# Editing an antibody Fv against a Streptomyces DUF6415 protein

The site on this DUF6415 family natural product biosynthesis protein from Streptomyces posed a problem of mixed chemistry. Its helices interspersed acidic side chains with aromatic and aliphatic ones, while an adjoining loop placed a tyrosine between basic residues. A binder therefore had to accommodate both charges while covering nonpolar surface. All structures and binding effects described here were predicted rather than measured.

Target sequence: MEQETGTGSVDSLLGEAFDAGRQHVPHERFVDLDKLLREEIDRLVPMVEQLAGSSSIKYRSREWYACDNALLSADYAKSFRLPDFGPTACALQVAELARRIRELQKVLREVGGVQP

Starting Fv: VH: QVQLQESGPGLVKPSETLSLTCTVSGGSIRIKNALYGWIRQPPGKGLEWIGSIYRFITKNYNPSLKSRVTISVDTSKNQFSLKMNSMTAADTAVYYCARNNRPRRRWDDHRGDDYFAYWGQGTLVTVSS VL: QSALTQPPSVSGAPGQRVAISCTGSSATLNEDDGVHWYQQLPRTAPKLLIYGNDERPSGVPDRFSGSQSGTSASLVITGLQPEDEADYFCQSWDDDENALVFGTGTKVTVL

Co-folded model of the target and the binder:
């Protein structure tokens, strides 16, 4: 019995999070989305931190600030808890977490992926 | 209001390691977006920057001291620390901890970066001959 | 080693204007990095007086002002008061060394 896993599942997760405000989403699914999105942020944050601290990124450069801004925005978004009820409030929260993941991914691709 | 308090020994023997701690209290200031620093002043002399740390990942040290200095942060205790190895009489000074909140977020304007708005009272460290 | 150069001392009578220069290089003093100023009263910690060339923190009297041009900066005290007798330090960032640098310090004496 084989289960398919991979980076494509993150894209599906983000798509679902962005669409949640336009769908009937049970609260239990919002709880699952919130958990999965926070786990992905927690996976990406150390990668961006390592990039910001690398010798290839000059302190106070445009690239350094792109990393720092993404990290601070992720910290701020994570400081809010998923609401206990209210599908509109929950949809806003999971969409915000998804935006933080997109920003972290963008920084890793654009700052970290250009040079080996 | 944010307050800083240095603590540690006032007397250190030559060749030993200085260990100082700064406790941060007061205010609603978030530790992660703060710059923490250590500065020293030999008696009757000017200010010398020892090092700084921002967000645990960006440490900068005075090049003349870098080989023997470590700055660290303990967020659970709201504290940050200085260790300085191989102390000599030339290291006798008042040691200050300092902090600034919310560095500027513009890559093309650093006028709001890397300065200290909050200072501890300072602690005299004497390295006995 | 880079440093910011200040005059060792300046003096003035009460009510007069004094100016303190701070001179560096393009690496240590420029428009982008900003110059900051600290006042240090005897046996006390430095106190932030001016940041970002010309900004005053809350509680600093407007008789203190700062400016920056080229590789030089200036702190001006107008209406000099006896309590202004202190040491004054400029401070900037050295881009080449990734290092914070202080000026050599200026003692202001009120006559």
């Amino acid at each position: 019995m084989e289960q398919e896993t991979g980076t494509g599942s993150v894209d599906s997760l983000l798509g679902e999070a962005f669409d949640a405000g336009r769908q009937h989403v049970p609260h239990e699914r919002f709880v699952d989305l919130d958990k999965l999105l926070r786990e992905e942020i927690d996976r990406l944050v150390p990668m961006v931190e390592q990039l910001a601290g690398s010798s290839s990124i000059k302190y106070r450069s445009r690239e350094w600030y792109a990393c720092d801004n993404a990290l601070l925005s992720a910290d701020y978004a994570k400081s809010f808890r998923l609401p206990d009820f209210g599908p509109t409030a929950c949809a806003l929260q999971v969409a915000e977490l998804a935006r933080r993941i997109r920003e972290l991914q963008k920084v890793l691709r654009e700052v970290g992926g250009v040079q080996p | 209001q944010v307050q800083l308090q240095e603590s540690g020994p006032g007397l250190v023997k030559p060749s030993e390691t200085l260990s100082l701690t700064c406790t941060v209290s007061g205010g609603s200031i978030r530790i992660k977006n703060a710059l923490y620093g250590w500065i020293r002043q030999p008696p009757g002399k000017g200010l010398e920057w020892i090092g700084s740390i921002y967000r645990f990942i960006t440490k900068n040290y005075n090049p003349s001291l870098k080989s023997r200095v470590t700055i660290s942060v303990d967020t659970s205790k709201n504290q940050f620390s200085l260790k300085m190895n191989s102390m000599t009489a030339a290291d006798t000074a008042v040691y200050y901890c300092a902090r600034n909140n919310r560095p500027r977020r513009r890559w093309d304007d650093h006028r709001g970066d890397d300065y200290f708005a909050y200072w501890g009272q300072g602690t005299l460290v004497t390295v006995s001959s | 080693q880079s440093a910011l150069t200040q005059p060792p001392s300046v003096s003035g009578a009460p009510g007069q204007r004094v100016a303190i220069s701070c001179t560096g290089s393009s690496a240590t003093l420029n428009e982008d990095d900003g110059v900051h100023w600290y006042q240090q009263l005897p046996r006390t910690a430095p106190k932030l007086l001016i940041y970002g060339n010309d900004e005053r923190p809350s509680g600093v009297p407007d008789r203190f002002s700062g400016s920056q041009s080229g590789t030089s900066a200036s702190l001006v005290i107008t209406g000099l008061q006896p309590e202004d007798e202190a040491d004054y330090f400029c401070q900037s960032w050295d881009d080449d060394e990734n290092a914070l640098v202080f000026g050599t310090g200026t003692k202001v004496t009120v006559l």

Binder residues are marked HC (heavy chain) or LC (light chain), and unmarked residues belong to the target. Numbering is sequential along each chain rather than following an antibody scheme. Each mutant was built from, and compared with, the current lead, initially the starting Fv.

## HC p.Arg30Phe and HC p.Tyr54Phe

This mutant was predicted to perform worse against the target than the current lead. HC Tyr54 in CDR-H2 had rested against Trp64 and Asp68, hydrogen-bonding to the latter. Phenylalanine kept only Trp64, while HC Arg55 gained a salt bridge to Asp68. HC position 30 made no stable contact in either form. The missing hydroxyl was the likelier cause, although the edits were not separated.

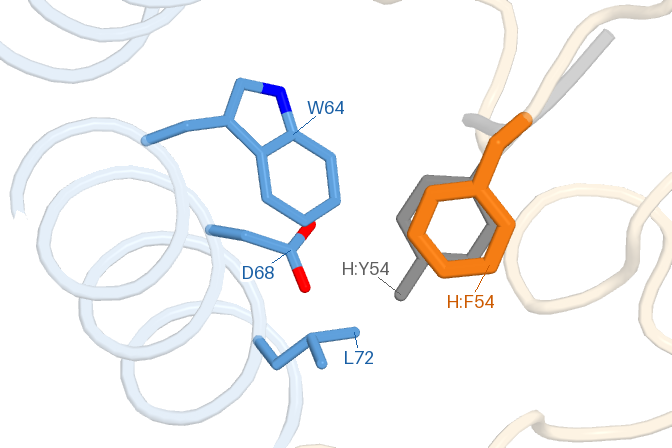
HC p.Tyr54Phe with Trp64, Asp68 and Leu72, showing the old side chain in gray, the new in orange and target residues in blue. These views use one predicted model apiece and draw its polar contacts as dashes; the text follows the consensus of the predictions, so the two can differ.

## HC p.Asp114Pro

The computed result was a loss of binding relative to the current lead. HC Asp114 in CDR-H3 had hydrogen-bonded to Tyr59 and formed a salt bridge with Arg60. Proline merely lay against Arg60, and HC Trp107, HC His110 and HC Asp113 lost Tyr65. New contacts elsewhere did not compensate, suggesting that the carboxylate helped anchor CDR-H3.

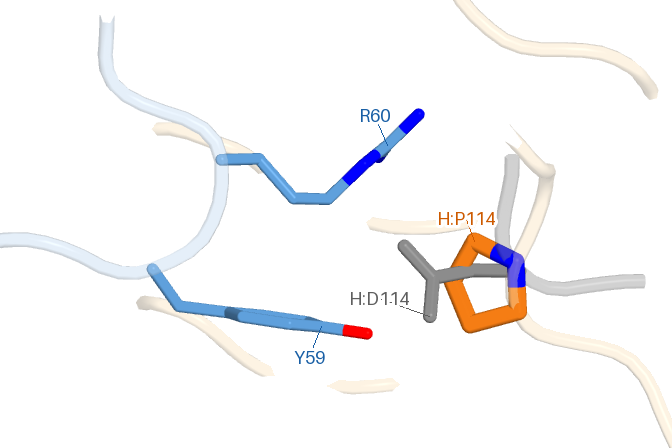
HC p.Asp114Pro with Tyr59 and Arg60.

## HC p.Arg106Val and HC p.Trp107Phe

Carrying these edits, the binder formed a stronger predicted interaction and became the current lead. In CDR-H3, HC Arg106 had grazed Tyr65, and HC Trp107 had contacted Arg62 and Tyr65. Neither replacement touched the target consistently, but HC Arg104 gained Tyr76, and HC Arg105 and HC Asp113 settled against Tyr65. The smaller side chains may have let the loop sit more favorably, though neither could be credited alone.

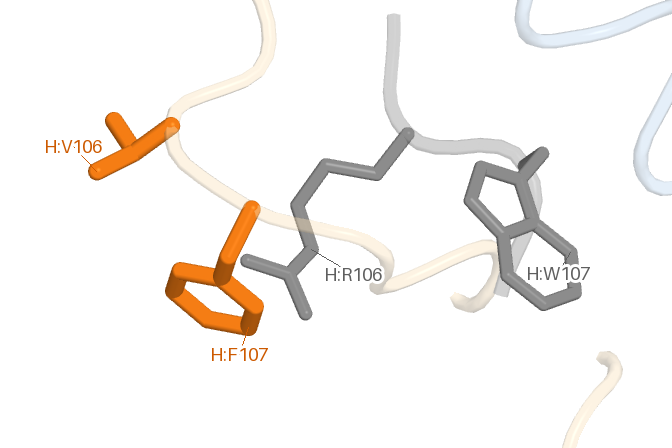
HC p.Arg106Val and HC p.Trp107Phe, with the old binder overlaid on the new pose and no target residue near enough to draw.

## HC p.Asn33Ser and HC p.Arg102Tyr

Modelled binding after these edits was weaker. Serine preserved the contact of HC Asn33, in CDR-H1, with Leu72. In CDR-H3, tyrosine gave up the salt bridge from HC Arg102 to Asp68 without finding another partner, and HC Asp113 lost Tyr65. Removing a positive charge beside an acidic patch plausibly contributed.

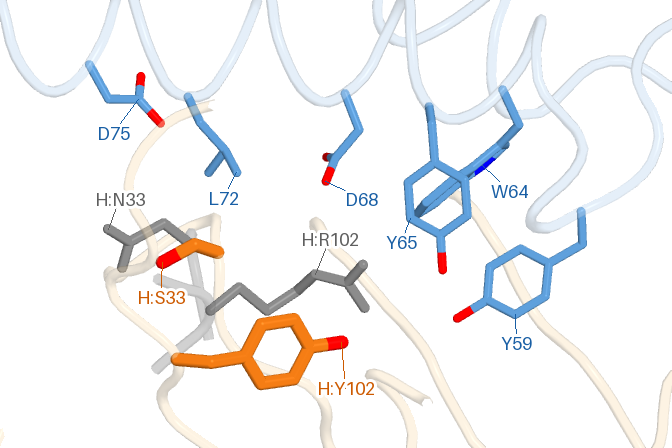
HC p.Asn33Ser and HC p.Arg102Tyr with nearby residues including Tyr65, Asp68 and Leu72.

## HC p.Arg55Phe and LC p.Asp95Ser

Set against the current lead, this mutant showed inferior predicted binding. HC Arg55 in CDR-H2 had formed salt bridges with Glu49 and Asp75 while lying against Leu71, whereas phenylalanine made no lasting contact. LC position 95 in CDR-L3 retained its backbone hydrogen bond to Lys58. The contacts therefore pointed to the arginine, whose charge an aromatic ring could not replace.

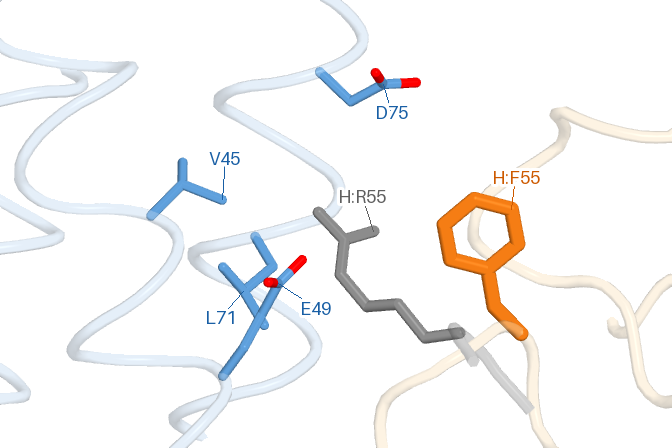
HC p.Arg55Phe with Val45, Glu49, Leu71 and Asp75.

## HC p.Asp114Trp and LC p.Asp95Glu

This mutant was predicted to perform far worse than the current lead. HC Asp114 had engaged Tyr59 and Arg60, and LC Asp95 had bonded to Lys58, but the mutant could not be placed reliably enough to assign new contacts. Exchanging the carboxylate at HC position 114 for a bulky indole was a plausible, unisolated cause.

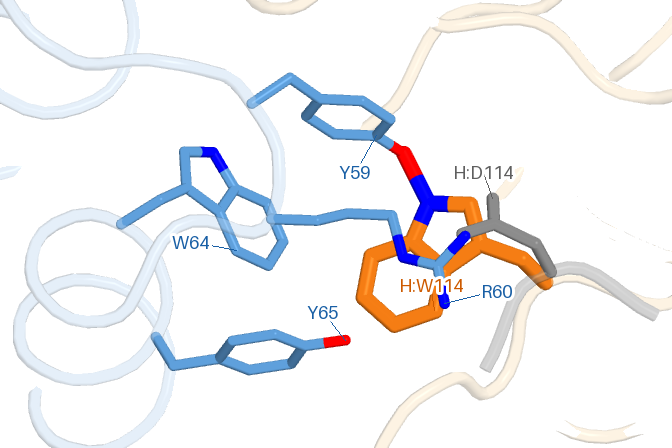
HC p.Asp114Trp with Tyr59, Arg60, Trp64 and Tyr65.

## HC p.Ile57Gln and HC p.Arg111Lys

The computed result was a gain in binding, and this mutant became the current lead. Glutamine in CDR-H2 lay against Glu49, as isoleucine had, while HC position 111 in CDR-H3 remained without a stable partner. HC Arg104 left Tyr76 and took over from HC Arg105 at Tyr65 and Asp68, and HC Thr58 gained contact with Trp64. An amide may have suited the acidic neighbor better, but the contacts did not clearly explain the gain.

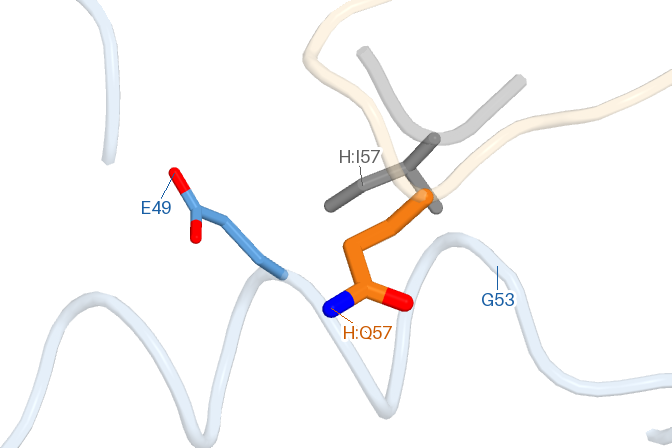
HC p.Ile57Gln with Glu49 and Gly53.

## HC p.Leu35Gly

With this edit, the binder formed a weaker predicted interaction than the current lead. HC Leu35 in CDR-H1 had only brushed Tyr59, and glycine made no steady contact. So small a change explained little, although the leucine may have supported the surrounding loops.

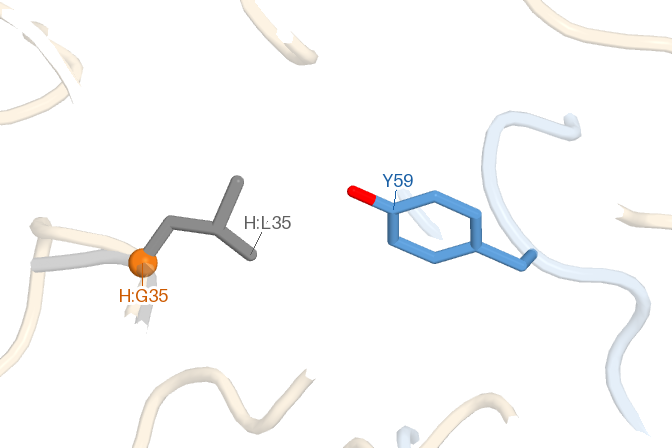
HC p.Leu35Gly with Tyr59.

## HC p.Tyr54Lys

Binding after this edit was predicted to be weaker. Lysine kept Trp64 but hydrogen-bonded to Tyr59 instead of Asp68, despite the complementary charge on offer. HC Val106 also lost Leu72, and LC Asp95 lost its bond to Lys58. Together with the phenylalanine mutant, this suggested that the position favored a ring and hydroxyl together, spanning Trp64 and Asp68.

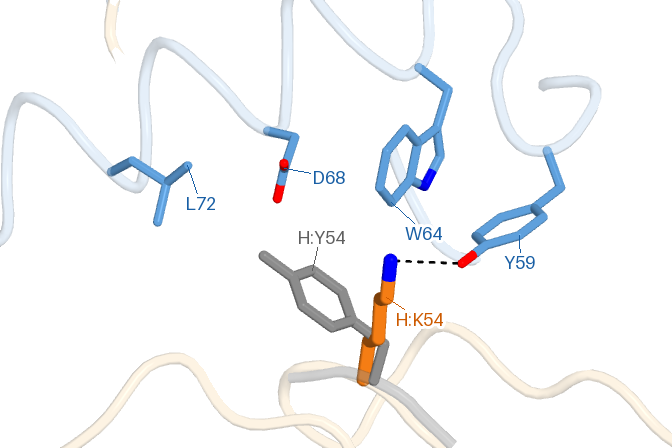
HC p.Tyr54Lys with Tyr59, Trp64, Asp68 and Leu72.

## HC p.Lys32Phe and HC p.Thr58Glu

Compared with the current lead, this mutant had far inferior modelled binding. In CDR-H1, phenylalanine traded the salt bridge between HC Lys32 and Glu49 for contacts with Leu71, Leu72 and Asp75. Glutamate at HC position 58 left Tyr59, reached Ala52, and hydrogen-bonded to Trp64 and the Gly53 backbone. HC Arg55 switched from Glu49 and Asp75 to Asp68. The added contacts apparently could not offset disrupted charge pairing and a more negative binder surface facing acidic helices.

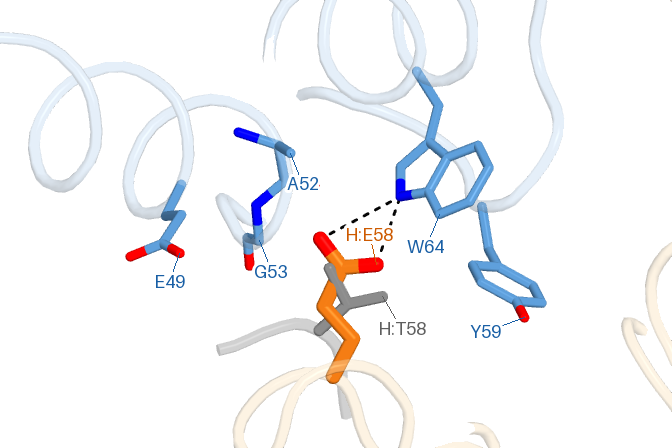
HC p.Thr58Glu with Glu49, Ala52, Gly53, Tyr59 and Trp64.

## HC p.Gly112Ile

This mutant was predicted to outperform the current lead and replaced it. HC Gly112 in CDR-H3 had made no stable contact. Isoleucine nestled against Tyr59, Arg60 and Trp64, and its backbone hydrogen-bonded to Tyr65. Elsewhere, HC Lys32 paired with Asp75, HC Gln57 reached Gln50 and HC Val106 reached Tyr76. The branched side chain probably covered unused aromatic surface and may also have stiffened the loop.

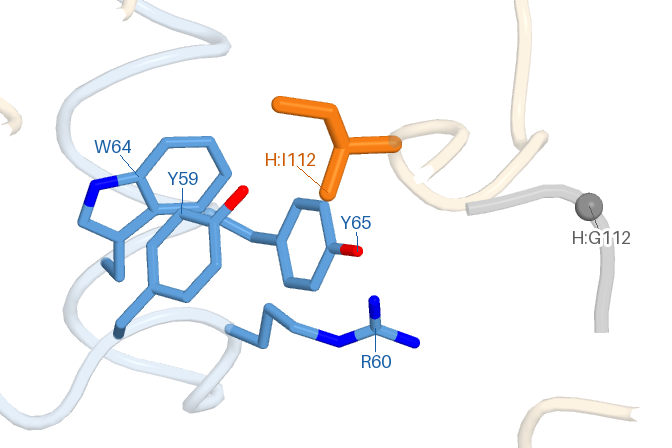
HC p.Gly112Ile with Tyr59, Arg60, Trp64 and Tyr65, the old binder overlaid on the new pose.

## HC p.Asn60Gly and HC p.Val106Pro

The computed result was a large loss of binding. Glycine removed the contact of HC Asn60, in CDR-H2, with Tyr59. Proline kept the Leu72 and Tyr76 contacts of HC Val106 but lost Ser73. HC Thr58 also lost its hydrogen bond to Trp64, and HC Gln57 left Gln50. Both edits altered backbone preferences, which may explain an effect larger than the contacts suggested.

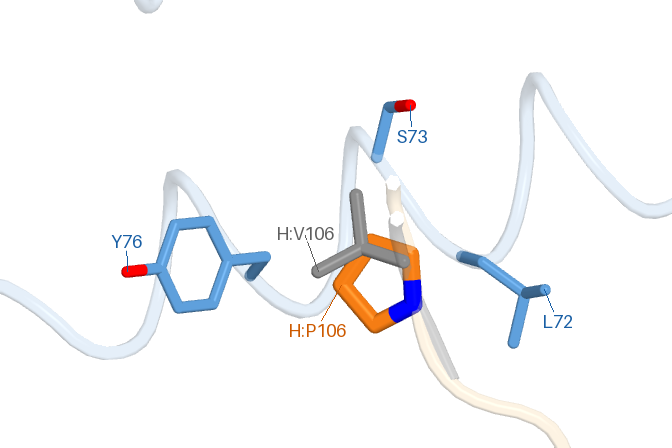
HC p.Val106Pro with Leu72, Ser73 and Tyr76.

## LC p.Asp33Asn and LC p.Asp54Ser

Carrying these edits, the binder was expected to interact more weakly than the current lead. The salt bridge from LC Asp33 in CDR-L1 to Arg60 became a hydrogen bond, and HC Gln57 lost Gln50. LC position 54 in CDR-L2 had no stable contact before or after. Since asparagine kept the shape of aspartate, lost charge was the likely explanation, though the edits were not tested separately.

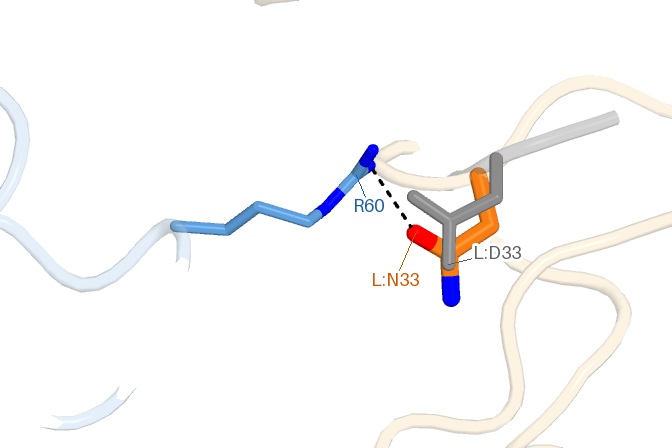
LC p.Asp33Asn with Arg60.

## HC p.Arg55Ile

Predicted binding after this edit was much weaker. Isoleucine retained none of the arginine's contacts with Glu49, Leu71 and Asp75, and the binder shifted on the target. HC Arg104 lost Tyr65 and Asp68, while HC Arg102 picked up Asp68 and Leu72. Consistent with the phenylalanine mutant, this implied that the long, cationic side chain helped hold the binder in position.

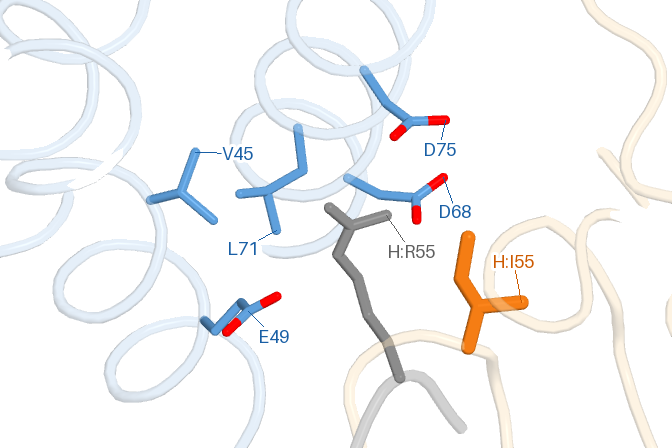
HC p.Arg55Ile with Val45, Glu49, Asp68, Leu71 and Asp75.

## The final design

The best design carried HC p.Ile57Gln, HC p.Arg106Val, HC p.Trp107Phe, HC p.Arg111Lys and HC p.Gly112Ile, with LC unchanged. It was predicted to bind far better than the starting Fv, with a confidently modelled interface.

Final Fv: VH: QVQLQESGPGLVKPSETLSLTCTVSGGSIRIKNALYGWIRQPPGKGLEWIGSIYRFQTKNYNPSLKSRVTISVDTSKNQFSLKMNSMTAADTAVYYCARNNRPRRVFDDHKIDDYFAYWGQGTLVTVSS VL: QSALTQPPSVSGAPGQRVAISCTGSSATLNEDDGVHWYQQLPRTAPKLLIYGNDERPSGVPDRFSGSQSGTSASLVITGLQPEDEADYFCQSWDDDENALVFGTGTKVTVL

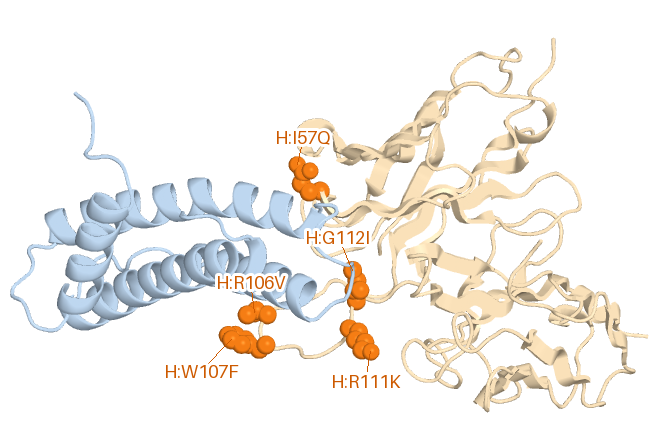
The final complex, with the target in pale blue, the binder in pale orange and side chains differing from the start as orange spheres.

## What the predictions favored

On the acidic helices, the predictions favored cationic partners, above all HC Arg55 spanning Glu49 and Asp75, alongside HC Lys32 at Asp75 and HC Arg104 at Asp68. On the basic loop, they favored the carboxylates of HC Asp114 and LC Asp33 at Arg60, while LC Asp95 met Lys58 through a backbone hydrogen bond.

Between these charged regions, the favored design covered Tyr59 and Trp64 with branched, nonpolar HC Ile112, the only retained edit tested alone. HC Tyr54 supplied a ring for Trp64 and a hydroxyl for Asp68, with HC Thr58, HC Asn60 and LC Trp93 also meeting Tyr59. Polar HC Gln57 faced Glu49 and Gln50, and nonpolar HC Val106 and HC Phe107 ultimately lay against Tyr76.

The predictions disfavored replacing salt-bridging residues with neutral or hydrophobic ones, even where new contacts appeared. Mutants that introduced glycine or proline into the binding loops also fared worse, although several of these judgments rested on paired edits.